Nanobody variants against an MGMT family protein from the DPANN group

An arginine on a helix, its long charged side chain close to an alanine, a leucine and a methionine, marked the site examined here. The target was an MGMT family protein from the DPANN group, and the binder was a nanobody (VHH).

Target sequence: MAFNEKIWELCKKIPRGRVMTYKLLAEAAGTKAYRAVGNAMNKNPNGLLVCGYGKDMVPCHRVVDSSGHLRGFAHGLNAKARLLRMEGIGIKEDRVVNFKMVTYRFTRKLRKK

Starting nanobody: QVQLVESGGGLVQAGGSLRLSCAASGFTSSPDIYAWYRQAPGKQRELVAAILGDDLTYYADFVKGRFTISRGNAKNTVYLQMNSLSVEDTAVYYCATVVDLPNGPWLTYWGQGTQVTVSS

Here is the predicted structure of the unmutated complex.
């Protein structure tokens, strides 16, 4: 099973209006390879602008660093900020406003799969 | 009811130009994101261009400065100006937008498409 596909399937589960960190996503995948998770996000073939909302969409725009900084996005940080704001997440100076309140975490039961 | 209607497609010789239009109706508020996609037979649908808000635009790499996405004065119309067309641009072109339904999920709506055929 390809690493990137595992990361993308986990990323699909991040709800609209919430964000996750590269670190949390890596931990949900059972790895400490945070750079590899970032690379998987950069290689996402099914981002929101590419395929729209739907079951195949991988919401890489909802993944930020552990300080709430946007860091990177295939279509640029202005687009990432716009998409997050459209989903109800505040962005100021490339950082998520109310970061702790909007951070999503998987339950332990989901990770057993 | 929500509708997106594309127009402006047709047959054009290589090197020629077309202007596609997309009229959106039935929305309770003006959508913030419009995009043009295309799909050639046997290929996956691919993003051509997007406009977020009034002026934040994106283009796929294959566009190479030949196409321009814009919004009309009424904000419920979006255009794709296509110049320097080649046979590789032959596809059905779809307009799409994102809708925030008050009591439902956010959805991307698609039009029925307009055929663009570029002859050599």

All structures and binding outcomes described here were computed predictions, not measurements. Residues were numbered sequentially along each chain, without an antibody numbering scheme, which made that arginine the target's Arg82. Each edit was made on the best design so far.

1. Thr108Tyr replaced a small polar residue in the binder's CDR3 with a large aromatic one. The starting nanobody had no reliable modelled position on the target, so no contacts could be assigned to the threonine. The variant was predicted to bind less strongly than the start. Its placement was also uncertain, leaving no structural explanation, and Thr108 stayed.

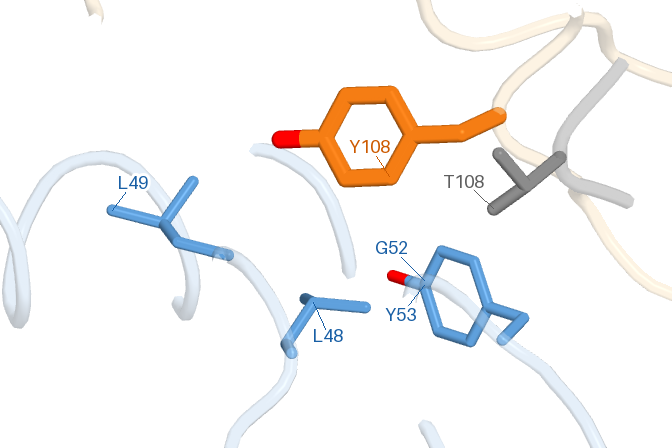
Thr108Tyr, with the old side chain in gray, the new one in orange, and target residues Leu48, Leu49, Gly52 and Tyr53 in blue. Each close-up shows one of several predicted models, with close polar atoms joined by dashes; the discussion ignores those that don't recur across predictions.

2. Leu107Glu put a negative charge in place of a hydrophobic CDR3 residue whose contacts were likewise unknown. Against the start, the predicted advantage in binding went to the variant, and the edit was carried forward. Glu107 made no consistent contact with the target, so direct interactions did not explain the gain. Glutamate may have suited an exposed position better or influenced the shape of the loop.

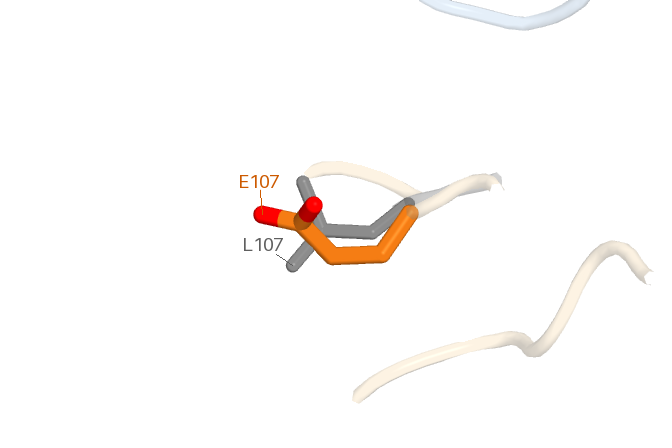
Leu107Glu, with no target residue near enough to be drawn.

3. Asp100Leu exchanged a CDR3 aspartate, which formed a salt bridge with target Arg16, for a nonpolar residue of similar shape. Next to the best design so far, this one was predicted to bind far better, and the edit was kept. Leu100 lay against target Arg16, Met86 and Glu87, while the backbone of binder Leu101 gained a hydrogen bond to Arg16. Binder Trp106 left Arg16, settled against target Leu83 and hydrogen-bonded to Glu87. Leucine probably suited the methionine and the carbon stems of the charged residues, whereas aspartate may have been repelled by Glu87.

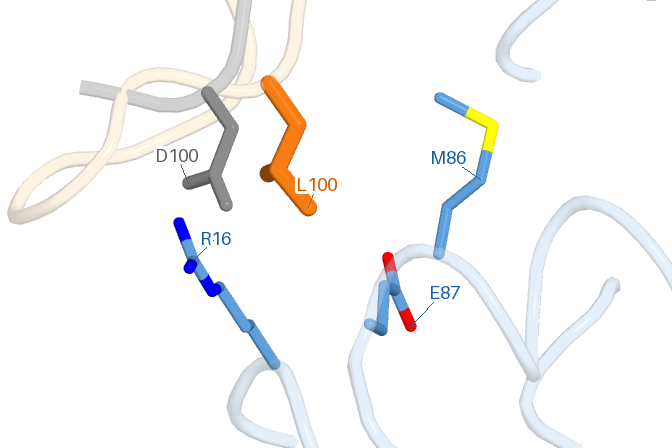
Asp100Leu beside target Arg16, Met86 and Glu87.

4. Leu56Tyr enlarged a CDR2 residue that rested on target Asn78 and Arg82. The modelled result was a looser binder than the best design so far, and the edit was dropped. Tyr56 hydrogen-bonded to the backbone of target His75 and touched Asn78 and Ala79, but no longer Arg82. The new bond apparently did not make up for a poorer fit of the ring against the helix.

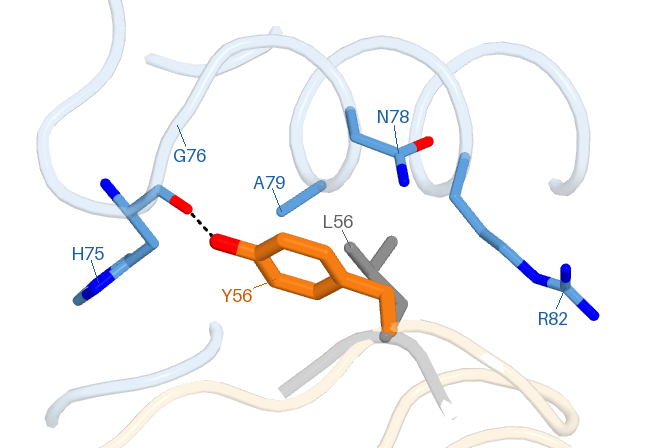
Leu56Tyr with target His75, Gly76, Asn78, Ala79 and Arg82.

5. Gly53Leu added a side chain at a CDR2 position that only grazed target Arg82. The variant was expected to associate far less readily than the best design so far, so glycine stayed. Leu53 did press against Arg82, but binder Leu52 lost its contact with target Ala79, and binder Leu56 lost Arg82. The added bulk probably displaced its neighbours, or the loop needed a backbone shape that glycine adopts most easily.

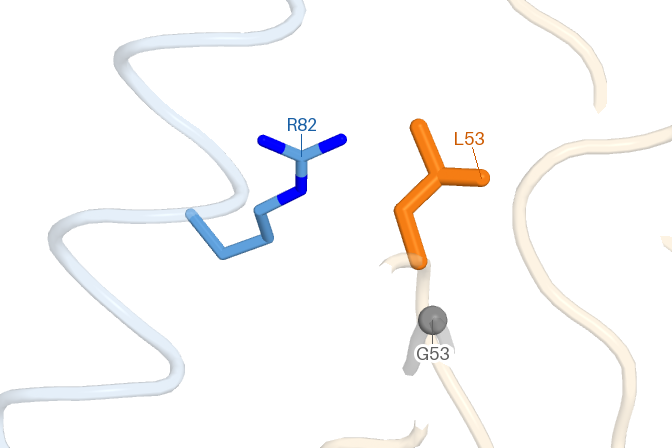
Gly53Leu next to target Arg82.

6. Asp32Trp placed a large aromatic residue in CDR1, where aspartate formed a salt bridge with target Arg82 and touched Met86. This design was predicted to bind much less strongly than the best so far and was set aside. Trp32 retained the Met86 contact, while Arg82 paired instead with binder Asp55 and the backbone of binder Leu52. Binder Tyr58 also gained a hydrogen bond to target His75. In CDR3, however, Val98 lost target Leu48, and Leu100 lost target Arg16 and Met86. Both the missing charge and the disturbed packing may have contributed.

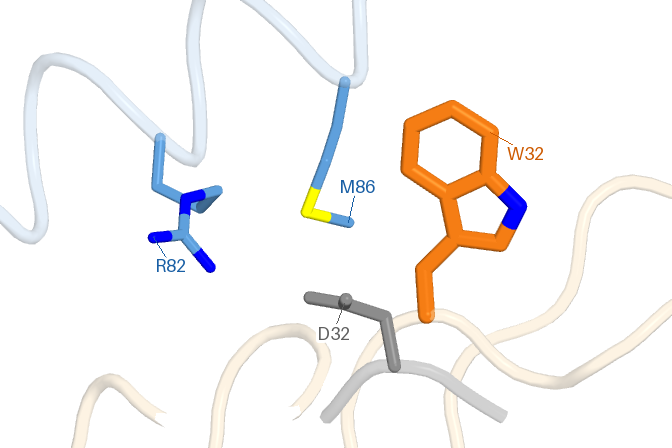
Asp32Trp with target Arg82 and Met86.

7. Tyr58Leu removed a CDR2 ring that leaned on target His75. In predicted binding, the comparison with the best design so far was roughly a tie, and Tyr58 was retained. Leu58 touched both His75 and Ala79 of the target, and Arg82 again engaged binder Asp55 and the Leu52 backbone. Meanwhile, binder Asp32 lost its salt bridge, and Leu100 came away from target Met86 and Glu87. Gains around CDR2 seemed to offset losses in the other loops.

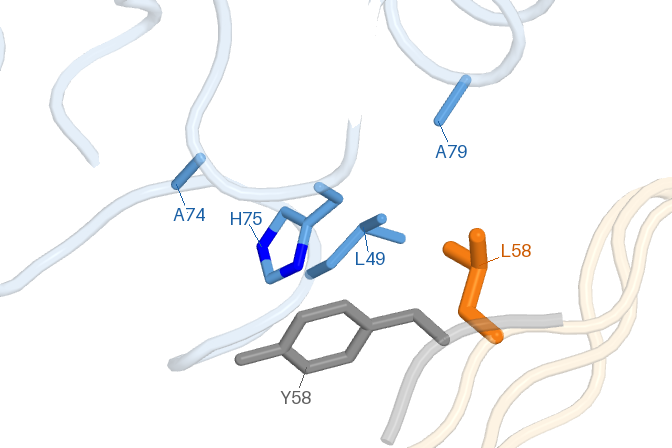
Tyr58Leu among target Leu49, Ala74, His75 and Ala79.

8. Leu56Ile moved the branch point of the CDR2 side chain lying on target Asn78 and Arg82, without changing its size. Compared with the best design so far, the variant was computed to bind better, and the edit was carried forward. Ile56 held both contacts and added target Ala79. Branching closer to the backbone probably let it sit more snugly on this stretch of helix.

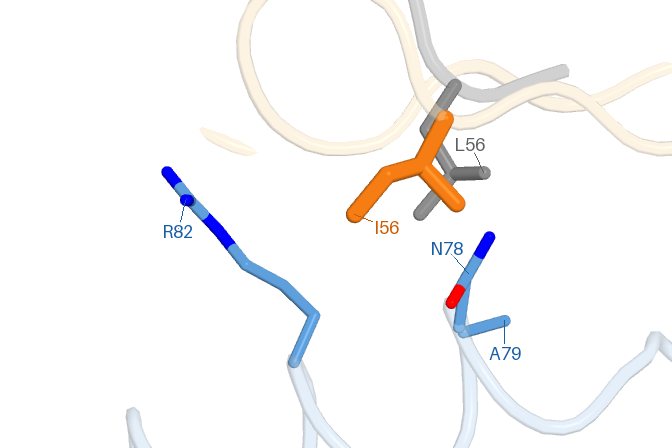
Leu56Ile with target Asn78, Ala79 and Arg82.

9. Ile33Met substituted a longer, more flexible chain for the CDR1 isoleucine that contacted target Met86. The prediction was for a far looser binder than the best design so far, and Ile33 stayed. The nanobody could no longer be placed on the target with confidence, so contacts offered no explanation. One possibility was that the stiffer, branched isoleucine helped hold the binding loops in shape.

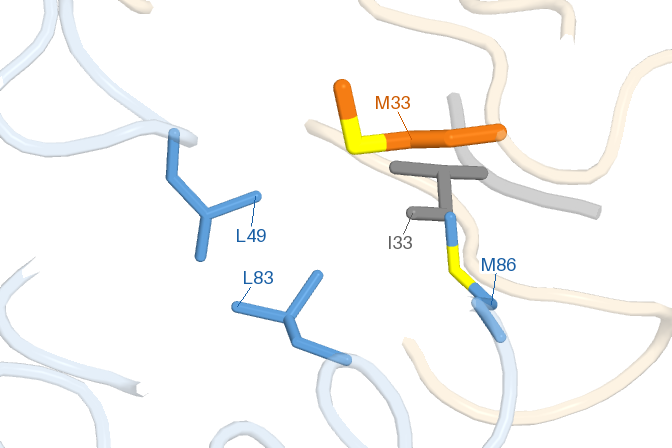
Ile33Met with target Leu49, Leu83 and Met86.

10. Gly53Val introduced a short, branched side chain where the CDR2 glycine lightly brushed target Arg82. As modelled, this design associated far less readily than the best so far, and it was not kept. Val53 made only marginal contact with Arg82. Binder Ile33 gained target Leu49, but binder Asp32 lost its salt bridge to Arg82 and binder Leu52 lost target Leu83. Together with the leucine result, this suggested that the position had little tolerance for bulk.

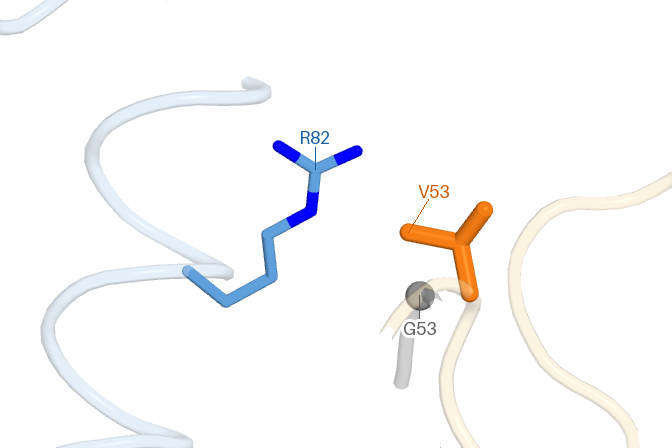
Gly53Val beside target Arg82.

11. Ile56Trp put the largest aromatic side chain where isoleucine touched target Asn78, Ala79 and Arg82. The variant was predicted to bind far less strongly than the best design so far, and Ile56 remained. Trp56 touched the same residues, so the identity of its partners did not account for the drop. As with tyrosine, a broad, rigid ring probably matched this surface less well than a compact aliphatic group.

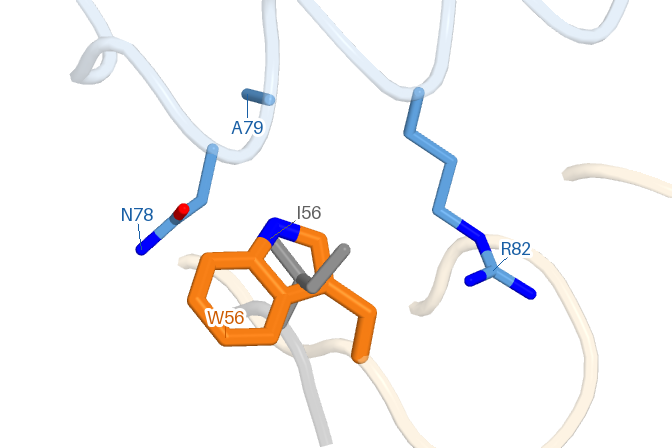
Ile56Trp with target Asn78, Ala79 and Arg82.

12. Asp32Thr swapped the CDR1 aspartate, paired with target Arg82 and resting on Met86, for a small neutral residue. The predicted advantage lay with the best design so far, which kept Asp32. Thr32 scarcely reached Met86, and binder Asp55 took over the salt bridge to Arg82. Since both a small and a large replacement fared worse, the aspartate's charge and fit probably mattered here, and Asp55 did not appear to compensate fully in either case.

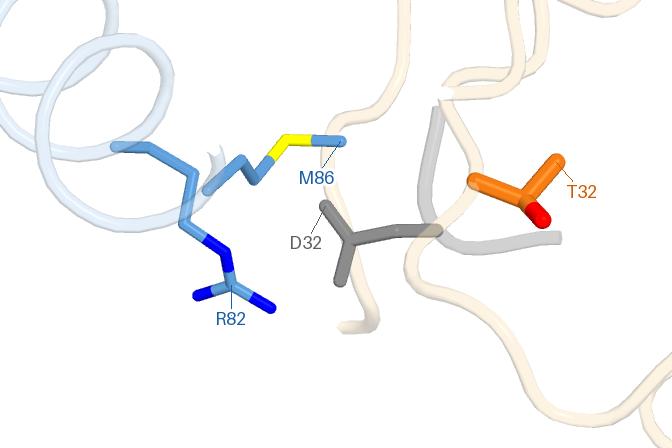
Asp32Thr beside target Arg82 and Met86.

13. Ile56Gln brought a polar amide to the CDR2 position that lay against target Asn78, Ala79 and Arg82. Next to the best design so far, it was predicted to bind far worse, and the edit was dropped. Gln56 stayed against Asn78 and hydrogen-bonded to its backbone and to Arg82, but the packing on Ala79 and Arg82 was gone. Hydrogen bonds at an interface replace bonds to water, so these probably returned too little to cover the lost nonpolar contact.

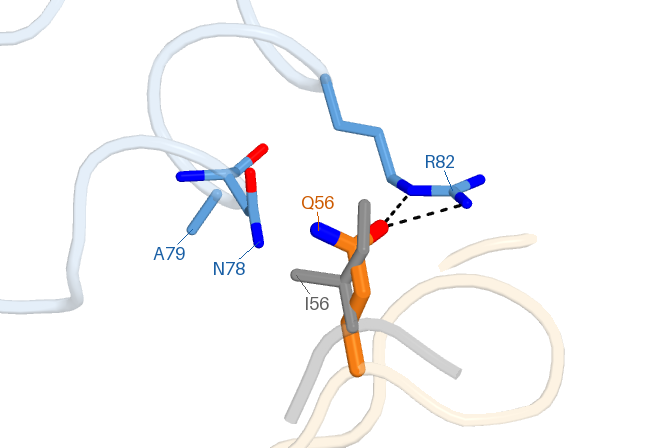
Ile56Gln with target Asn78, Ala79 and Arg82.

14. Thr108Ile kept the branched shape of a CDR3 residue but removed its hydroxyl. The threonine had touched target Gly52 and hydrogen-bonded to the backbone of target Tyr53. The computed outcome was a tighter binder than the best design so far, and the edit was carried forward. Ile108 gave up those interactions and lay against Tyr53, which binder Pro105 and Trp106 ceased to touch. Nonpolar contact between isoleucine and the tyrosine was probably worth more than the arrangement it replaced.

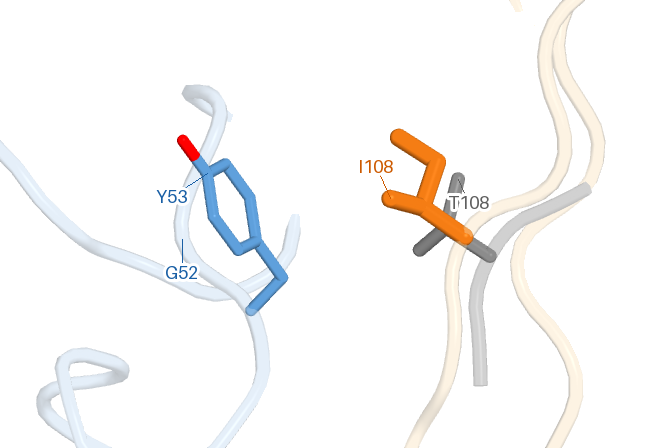
Thr108Ile with target Gly52 and Tyr53.

15. Val98Ile added one carbon to a CDR3 side chain that met target Leu48. The variant was expected to associate about as readily as the best design so far, and Val98 was retained. Ile98 reached target Leu49 as well as Leu48. The position seemed to have room for either residue, with little to gain from the extra contact.

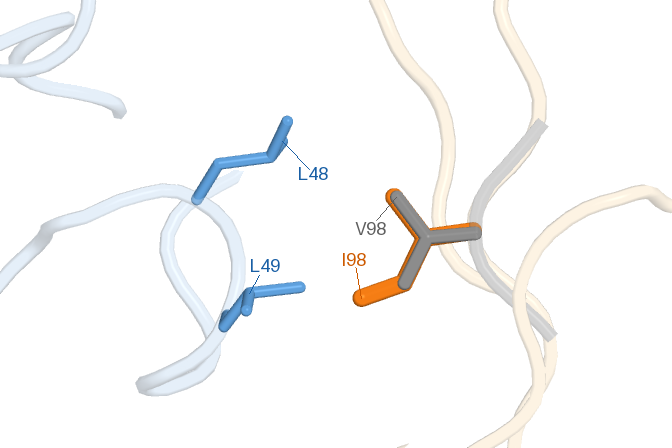
Val98Ile beside target Leu48 and Leu49.

16. Ile56Leu returned leucine to the CDR2 position where isoleucine contacted target Asn78, Ala79 and Arg82, now with binder Ile108 present. This design was predicted to bind less strongly than the best so far, and Ile56 stayed. Leu56 touched Asn78 and Arg82 but missed Ala79. This mirrored design 8 and supported the inference that isoleucine's shape suited the helix better.

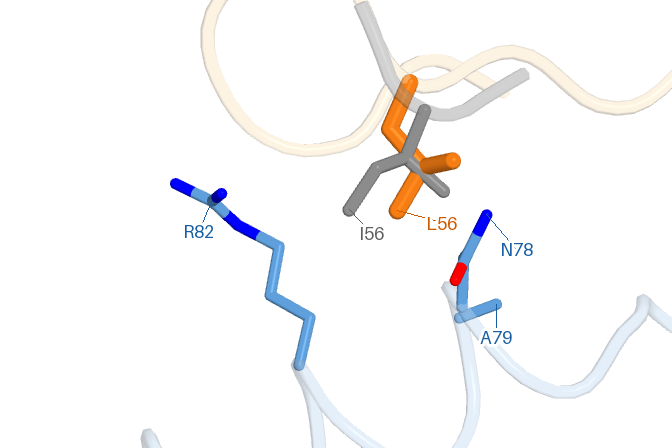
Ile56Leu with target Asn78, Ala79 and Arg82.

The best design overall was design 14, which carried Leu56Ile/Asp100Leu/Leu107Glu/Thr108Ile. It was predicted to bind far better than the start, and its interface was modelled with confidence.

Final nanobody: QVQLVESGGGLVQAGGSLRLSCAASGFTSSPDIYAWYRQAPGKQRELVAAILGDDITYYADFVKGRFTISRGNAKNTVYLQMNSLSVEDTAVYYCATVVLLPNGPWEIYWGQGTQVTVSS

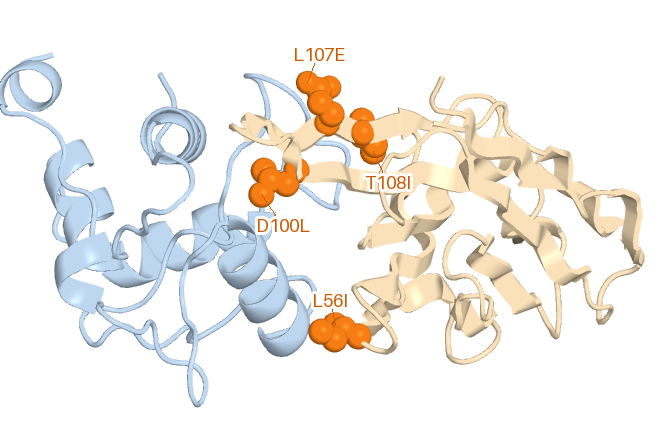
The whole final complex, with the target in pale blue, the binder in pale orange, and the side chains of Leu56Ile/Asp100Leu/Leu107Glu/Thr108Ile as orange spheres.

Along the target helix bearing Arg82, the predictions favored compact nonpolar side chains accompanied by a well-placed acid. Binder Asp32 paired with Arg82 and joined Ile33 on target Met86, while binder Leu52 and Ile56 together covered target Asn78, Ala79, Arg82 and Leu83. Glycine was preferred at binder position 53. At position 56, isoleucine led every alternative tried, and its shape probably mattered more than simply reaching Ala79, which the aromatic residues also did. Position 58, facing target His75, accepted tyrosine or leucine.

In CDR3, the predictions favored leucine at 100 against target Arg16, Met86 and Glu87, isoleucine at 108 against target Tyr53, and valine or isoleucine at 98 against target Leu48. Glutamate was preferred to leucine at 107, despite having no steady partner. Other parts of the modelled interface were never edited. Binder Trp106 lay on target Leu48, Leu83, Met86 and Glu87 and hydrogen-bonded to the last, the backbones of binder Leu101 and Pro102 bonded to target Arg16, and framework residues Tyr37 and Leu47 held target Leu49.

The predictions argued against adding bulk at binder position 53, placing aromatic rings or glutamine at 56, using methionine at 33, removing the acid at 32, or keeping aspartate at 100. At positions 56, 100 and 108, they favored a well-fitting aliphatic side chain even over one that offered a hydrogen bond or a salt bridge.